Changing a minibinder against bacterial ribosomal protein uS11

The starting design is a 64-residue minibinder that lays two helices across the strands and neighbouring loops of its target, the bacterial small ribosomal subunit protein uS11. Every structure and every effect on binding described here is computed, not measured.

Target sequence: MAQARKKKTIRLDRARVHVHSTFNNTIITVTDLTGNAVGWQSGGTAGFTGSRKGTPYAAQLATQAVVRDLKEYGVRSVIVTVDGTGSGRQAVVQTLRSLGIQVEEVRNVTPVSHS

Starting design: NPYAERFLRLLREYGDYDSEGKLSEKQNDIIEKAGKKIAYERDPEKLKKMIKKLRKEIEEAVNQ

Structure prediction before any mutation:
């Protein structure tokens, strides 16, 4: 019965942040440690369109929204997984740290071509 | 439910091949619409169907 006004009752000590970065977008998915999505942000949710979604600035703004979600959930630390070759990869990690989220580990899972 | 694993595999398959921009923009729109819905879905069978539908939409966009 006692539900919070914001409807978010999610509480997480640690979360996973999955960054998919391409030339045309940065997509950030927040999950709990079992892989259930609890948040989603992108260059589009940051207000950009077209290829501007893939810029470091769009990634920075999307990550600010991620940090707001993480803080609302009570998350203090994250494990970051980075996939893709876009320019937003570093911006996400740097912004997480600058806004006070402890980054426990950064895993780069970008496929390497075997051509 | 390994939403992140399935979604990330789909993104890796289609997200890095952009040579013309136009196709990536369609992919981005399709992915962003589905990503918002997927973030709120808790039913694993619905998630499976949503990811399958997303793959089909992306494949159709790539083939045009």
């Amino acid at each position: 019965m006692a539900q919070a006004r914001k409807k978010k009752t999610i509480r997480l000590d640690r979360a996973r942040v999955h960054v998919h970065s391409t030339f045309n977008n940065t997509i950030i998915t927040v999950t709990d440690l079992t892989g259930n999505a609890v948040g989603w942000q992108s260059g589009g949710t940051a207000g950009f369109t077209g290829s501007r979604k893939g810029t470091p600035y769009a990634a920075q703004l999307a990550t600010q929204a991620v940090v707001r979600d993480l803080k609302e959930y009570g998350v203090r630390s994250v494990i970051v997984t980075v996939d893709g070759t876009g320019s937003g990869r570093q911006a996400v990690v740097q912004t997480l740290r600058s806004l006070g989220i402890q980054v426990e580990e950064v895993r780069n899972v970008t496929p390497v071509s075997h051509s | 439910n390994p939403y992140a694993e399935r979604f990330l595999r789909l993104l890796r398959e289609y997200g890095d091949y952009d040579s013309e921009g136009k196709l990536s923009e369609k992919q981005n729109d399709i992915i962003e619409k589905a990503g918002k819905k997927i973030a709120y879905e808790r039913d694993p069978e619905k998630l499976k169907k949503m990811i399958k539908k997303l793959r089909k939409e992306i494949e159709e966009a790539v083939n045009q």

On the binder's first helix, F7, L8 and L11 rest against target W40, H18 and H20 respectively, and R12 forms a salt bridge with target D83. On the second, D29 and E32 pair with target K53, while E32, K36 and A39 lie against target W40. Each step alters the running best, which at first is this design.

Q: Binder F7 lies against target W40, and binder D29 pairs with target K53. What does F7→E/D29→Q do?

A: It ranks worse and is dropped. The variant cannot be placed reliably on the target, so its contacts are unknown. Losing the aromatic contact, the salt bridge or both could be responsible.

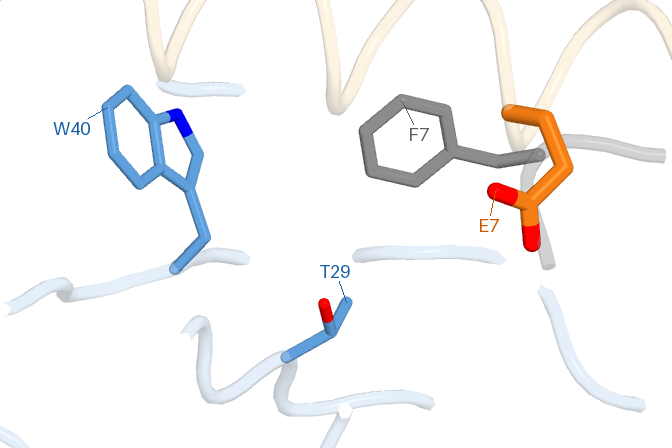
F7→E near target T29 and W40, with the old side chain gray, the new one orange and target residues blue. The close-ups each come from a single predicted structure, whose polar contacts are dashed; some don't hold up in repeat predictions, and the text doesn't count them.

Q: Binder R12 forms a salt bridge with target D83, while binder I31 has no lasting contact. How does R12→F/I31→S fare?

A: Computed binding goes down, and the starting design stays. No dependable pose emerges. Phenylalanine cannot pair with an aspartate, and serine may weaken the binder's helix, but these effects are not separated.

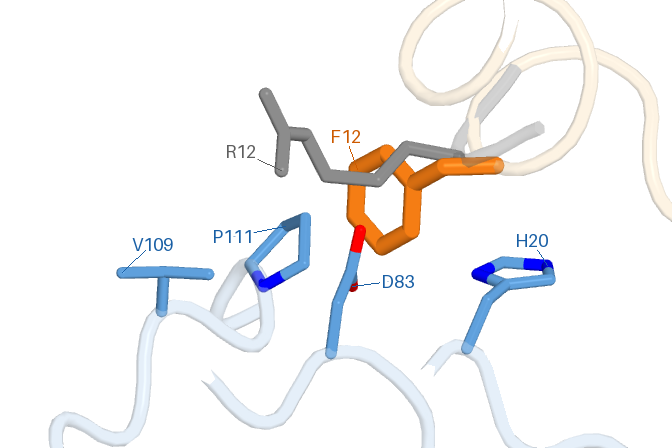
R12→F, overlaid on the earlier pose, with target H20, D83, V109 and P111.

Q: What follows from D29→F alone, at a binder residue that pairs with target K53?

A: The variant is predicted to bind more weakly and is set aside. Its placement is uncertain, but a plausible reading is that a hydrophobic ring is a poor substitute for an acid beside this lysine.

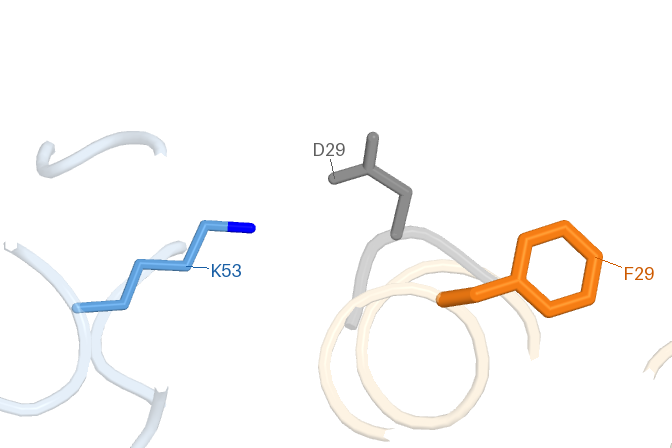
D29→F, overlaid on the earlier pose, beside target K53.

Q: Binder G35 grazes target W40, and binder R42, in a loop, hydrogen-bonds to the backbone of target A37. How does G35→Y/R42→L compare?

A: It ranks worse and is not kept. There is no trustworthy pose to inspect. Leucine's side chain cannot donate a hydrogen bond, and tyrosine may fit poorly here; either could matter.

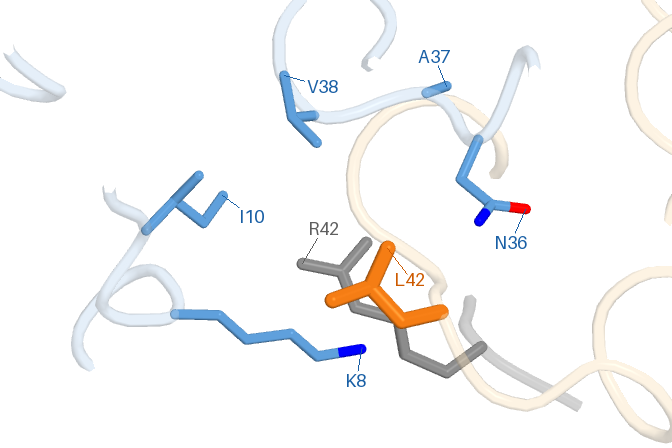
R42→L with target K8, I10, N36, A37 and V38.

Q: Binder A39 sits against target W40, near the bond from binder R42 to target A37. What about A39→R/R42→A?

A: The pair is predicted to be damaging and is discarded. The binding arrangement is unresolved. Arginine may be too large for the alanine's place, while alanine lacks the reach of the arginine it replaces.

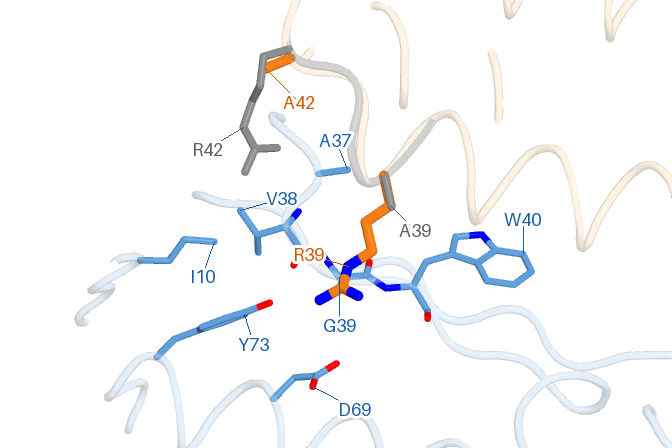
A39→R/R42→A, overlaid on the earlier pose, with target residues including A37, W40 and D69.

Q: Binder Y3 makes no persistent contact, and binder F7 meets target W40. What is the effect of Y3→L/F7→H?

A: This is expected to be a weaker binder, so the starting design remains. No clear pose is found. Both variants so far that make position 7 more polar have lost ground, hinting at a need for a hydrophobic ring, though each carries a second change.

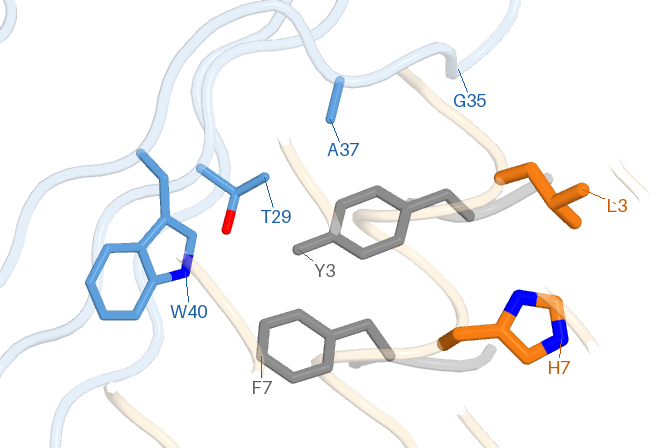
Y3→L/F7→H, overlaid on the earlier pose, with target T29, G35, A37 and W40.

Q: Binder L11, on the first helix, leans on target H20. What does L11→S do?

A: It ranks better and becomes the running best. S11 hydrogen-bonds to target W40, binder R12 now meets target H20 and bonds to it through its own backbone, and binder D18 pairs with target K53. Binder E32 lets go of target K53, and binder K36 of target W40. The small polar side chain probably lets the helix settle differently while giving the tryptophan a bonding partner.

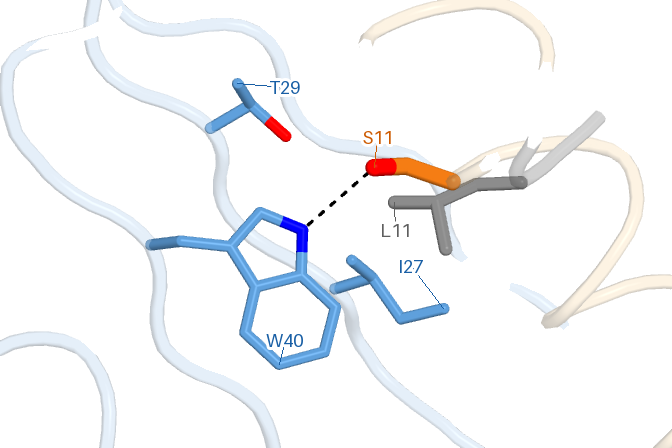
L11→S, with the old binder overlaid on the new pose, near target I27, T29 and W40.

Q: At the binder's tip, N1 hydrogen-bonds to target N36. How does N1→M fare?

A: It is predicted to be tolerated, ranking about the same, and is not adopted. Methionine finds no stable contact, which suggests that the bond at this chain end contributes little.

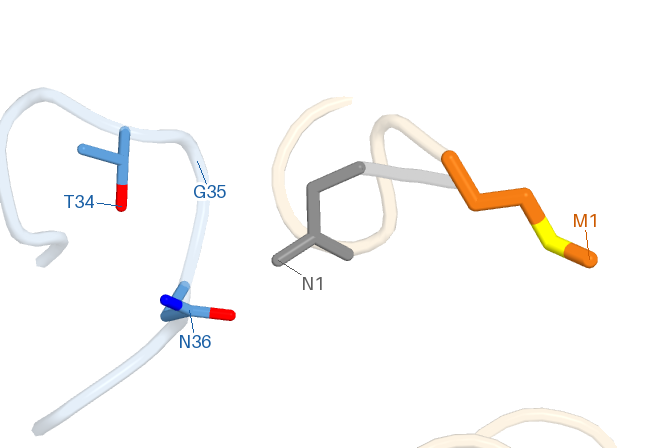
N1→M with target T34, G35 and N36.

Q: Binder E13 has no regular target partner. Binder D18 pairs with target K53 and bonds through its backbone to target N24. What comes of E13→D/D18→Q?

A: Computed binding goes up, and both changes carry forward. Q18 lies against target N24 and hydrogen-bonds to its backbone and to target N25. Binder S19 trades packing for a hydrogen bond with target N24, and binder E32 regains its salt bridge to target K53. Glutamine's amide plausibly suits this asparagine-rich patch, although D13, still without a contact, may also contribute.

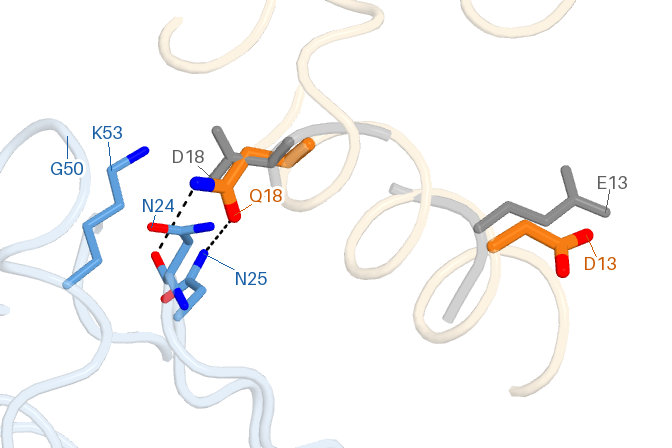
E13→D/D18→Q with target N24, N25, G50 and K53.

Q: Binder L8 touches target H18 and T29, and binder R12 engages target H20 and D83. How does L8→V/R12→T compare?

A: It ranks worse and is dropped. V8 keeps the same partners and T12 still holds target H20, but the salt bridge to target D83 disappears. Binder A4 gains contacts with target T31 and G35, while binder S19 loses its backbone bond to target N24. The missing charge pair may be the cost, or the poor fit of two beta-branched residues in a helix.

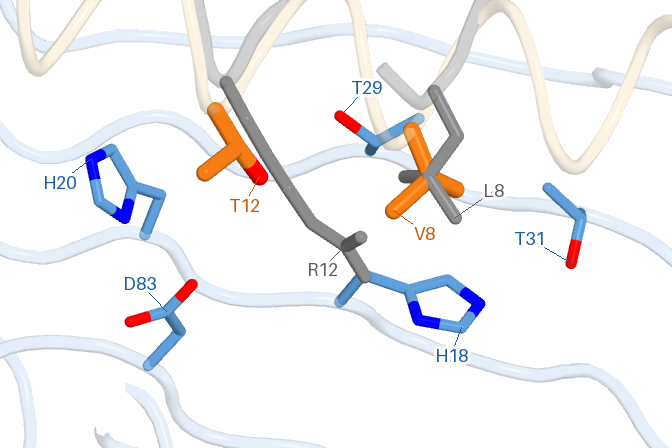
L8→V/R12→T with target H18, H20, T29, T31 and D83.

Q: Binder K36 rests on target T45, and binder R42 now only brushes target K8. What does K36→T/R42→Y do?

A: It is predicted to bind far more weakly and is rejected. T36 makes only glancing contact with target W40 and T45, Y42 lies against target K7, and binder S19 loses a hydrogen bond to target N24. Threonine may be too short, but these modest shifts do not clearly explain so large a fall.

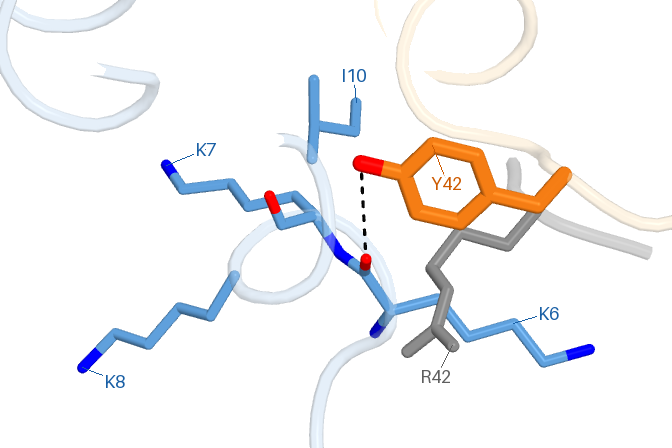
R42→Y with target K6, K7, K8 and I10.

Q: Binder Q18 hydrogen-bonds to target N25 and the backbone of target N24. What is the effect of Q18→V alone?

A: The design ranks far worse, so Q18 stays. Valine scarcely reaches either asparagine, and binder S19 shifts its hydrogen bond from target N24 to T22. A short, branched, nonpolar side chain apparently can neither cover this patch nor bond to it.

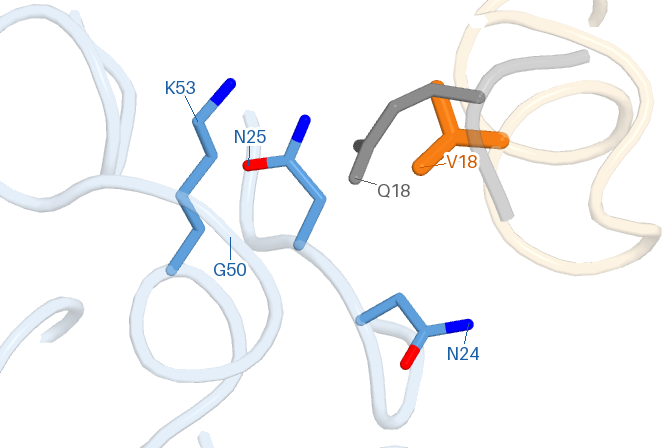
Q18→V with target N24, N25, G50 and K53.

Q: Binder F7 nestles among target T29, A37 and W40, and binder D16 hydrogen-bonds to target H20. How does F7→S/D16→N fare?

A: Computed binding goes down sharply, and neither change is kept. The complex cannot be modelled with confidence. Removing the ring likely leaves a gap, consistent with the earlier replacements of F7, though N16 may share the blame.

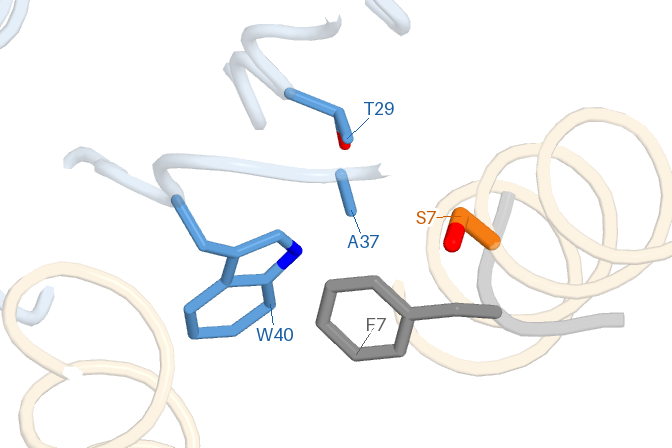
F7→S with target T29, A37 and W40.

Q: On the binder's second helix, N28 just reaches target K53, and G35 skims target W40. What comes of N28→S/G35→F?

A: The pair is predicted to be advantageous and joins the running best. F35 presses against target W40, while S28 stays at the fringe of target K53. Binder E25 and R42 gain contacts with target T49 and I10 respectively, and binder E32 loses its bonds to target G44 and K53. Covering the tryptophan is the likeliest benefit, though it is not tested alone. The earlier tyrosine here came with a different partner change and background.

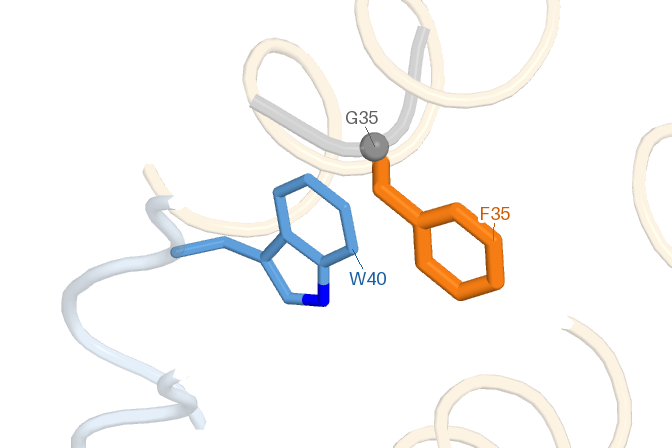
G35→F beside target W40.

Q: Binder Q18 bonds to target N24 and N25, and binder A39 touches target G39 and W40. What about Q18→D/A39→I?

A: This is expected to be a weaker binder and is set aside. D18 bonds to target N25 and K53 but not to the backbone of target N24, and I39 spreads over target A37 through W40. Binder E32 gains a bond to target T45, while binder E25 loses its salt bridge to target K53 and binder Y40 leaves target D69. Aspartate may be too short, or isoleucine may displace its neighbours.

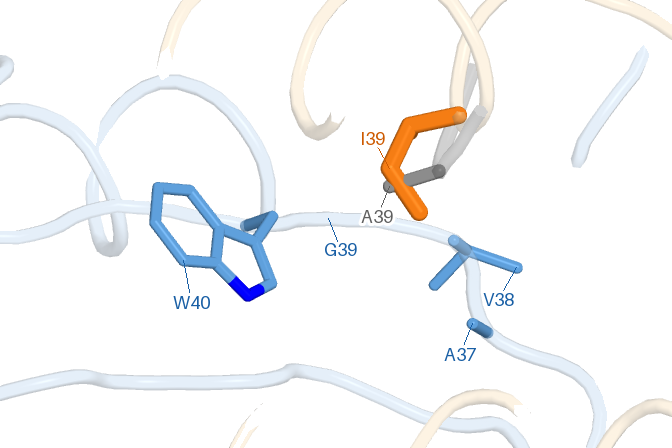
A39→I with target A37, V38, G39 and W40.

Q: Binder K36 lies along target T45. What does K36→R do?

A: Computed binding is about level, and the running best keeps lysine. Arginine touches target W40 as well as T45, so either long, positive side chain seems to serve.

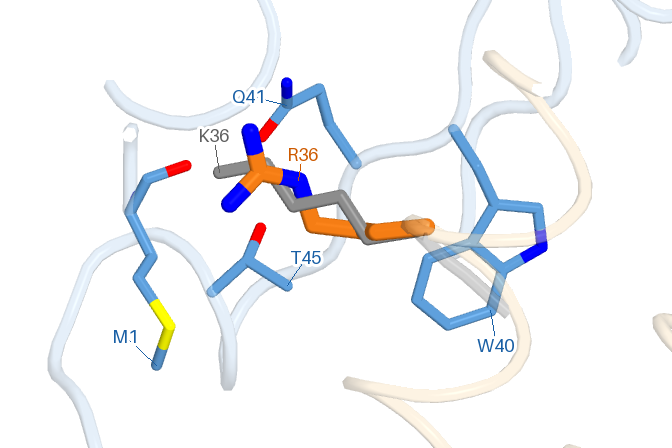
K36→R with target M1, W40, Q41 and T45.

Q: Binder Q18 bonds to target N24 and N25. Binder Y40 contacts target K7, G39 and D69, hydrogen-bonding to the aspartate. How does Q18→Y/Y40→Q compare?

A: It ranks about the same and is not carried forward. Y18 covers target N24, N25 and K53 and bonds to the backbone of target G50, while Q40 has no lasting contact. Binder S19 and R42 gain bonds to target T22 and Y73; binder E25 and A39 lose contact with target T49 and W40. Tyrosine may have the reach that valine lacks, though the two changes could also offset each other.

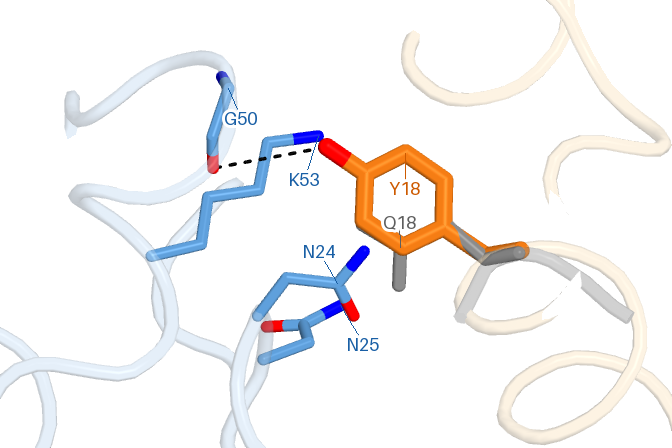
Q18→Y with target N24, N25, G50 and K53.

Q: Binder F35 rests on target W40, and binder Y40 on target K7, G39 and D69. What is the effect of F35→L/Y40→I?

A: The variant is predicted to bind more tightly and becomes the running best. L35 still meets target W40, I40 only grazes target V38, and binder E32 recovers its salt bridge to target K53. Smaller side chains may let the helix seat better, but the contacts do not fully explain the gain, and neither change is isolated.

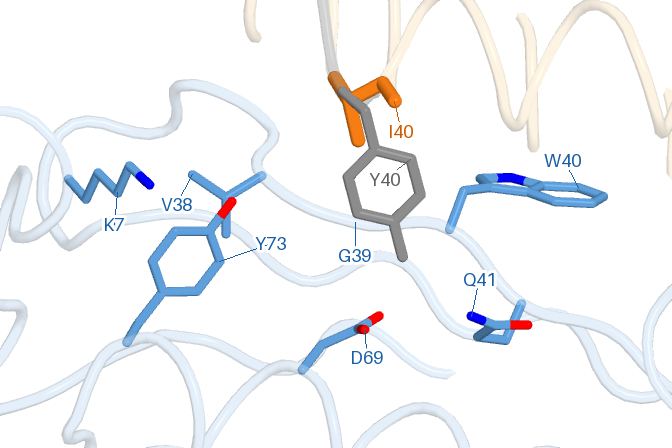
Y40→I with target residues including K7, V38, G39 and D69.

That variant is the best overall and ranks far better than the start, with a confidently predicted interface. Relative to the starting design, it carries L11→S/E13→D/D18→Q/N28→S/G35→L/Y40→I.

Final design: NPYAERFLRLSRDYGDYQSEGKLSEKQSDIIEKALKKIAIERDPEKLKKMIKKLRKEIEEAVNQ

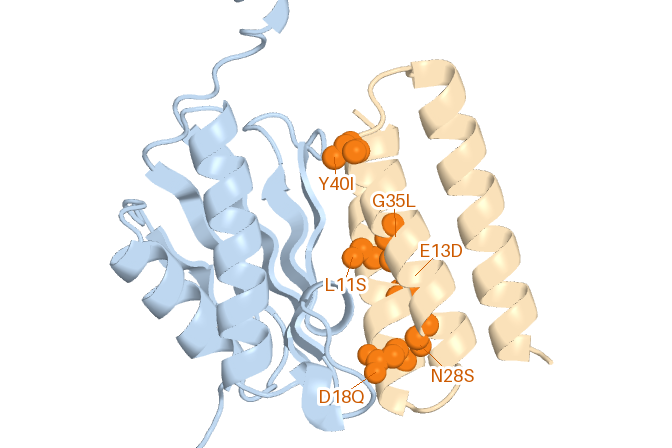
The whole final complex, with the target pale blue, the binder pale orange and side chains that differ from the start as orange spheres.

The predictions favor a binder that surrounds target W40, with a hydrophobic ring at binder position 7, a small hydrogen-bonding residue at 11 and a hydrophobic side chain such as leucine at 35, supported by binder Y14, E32 and A39. Of these, only serine at 11 is backed by a change made alone. At target N24 and N25 they favor a long side chain able to hydrogen-bond at binder position 18: glutamine, or possibly tyrosine. Binder L8, R12 and D16 cover target H18 and H20, and acidic binder E25 and E32 pair with target K53.

The predictions argue against valine at binder position 18 and, in the starting design, phenylalanine at 29. Less certainly, because the changes came in pairs, they disfavor polar residues at 7, bulkier ones at 39, threonine at 36 and replacing the arginines at 12 or 42. Methionine at 1 and arginine at 36 appear to be tolerated.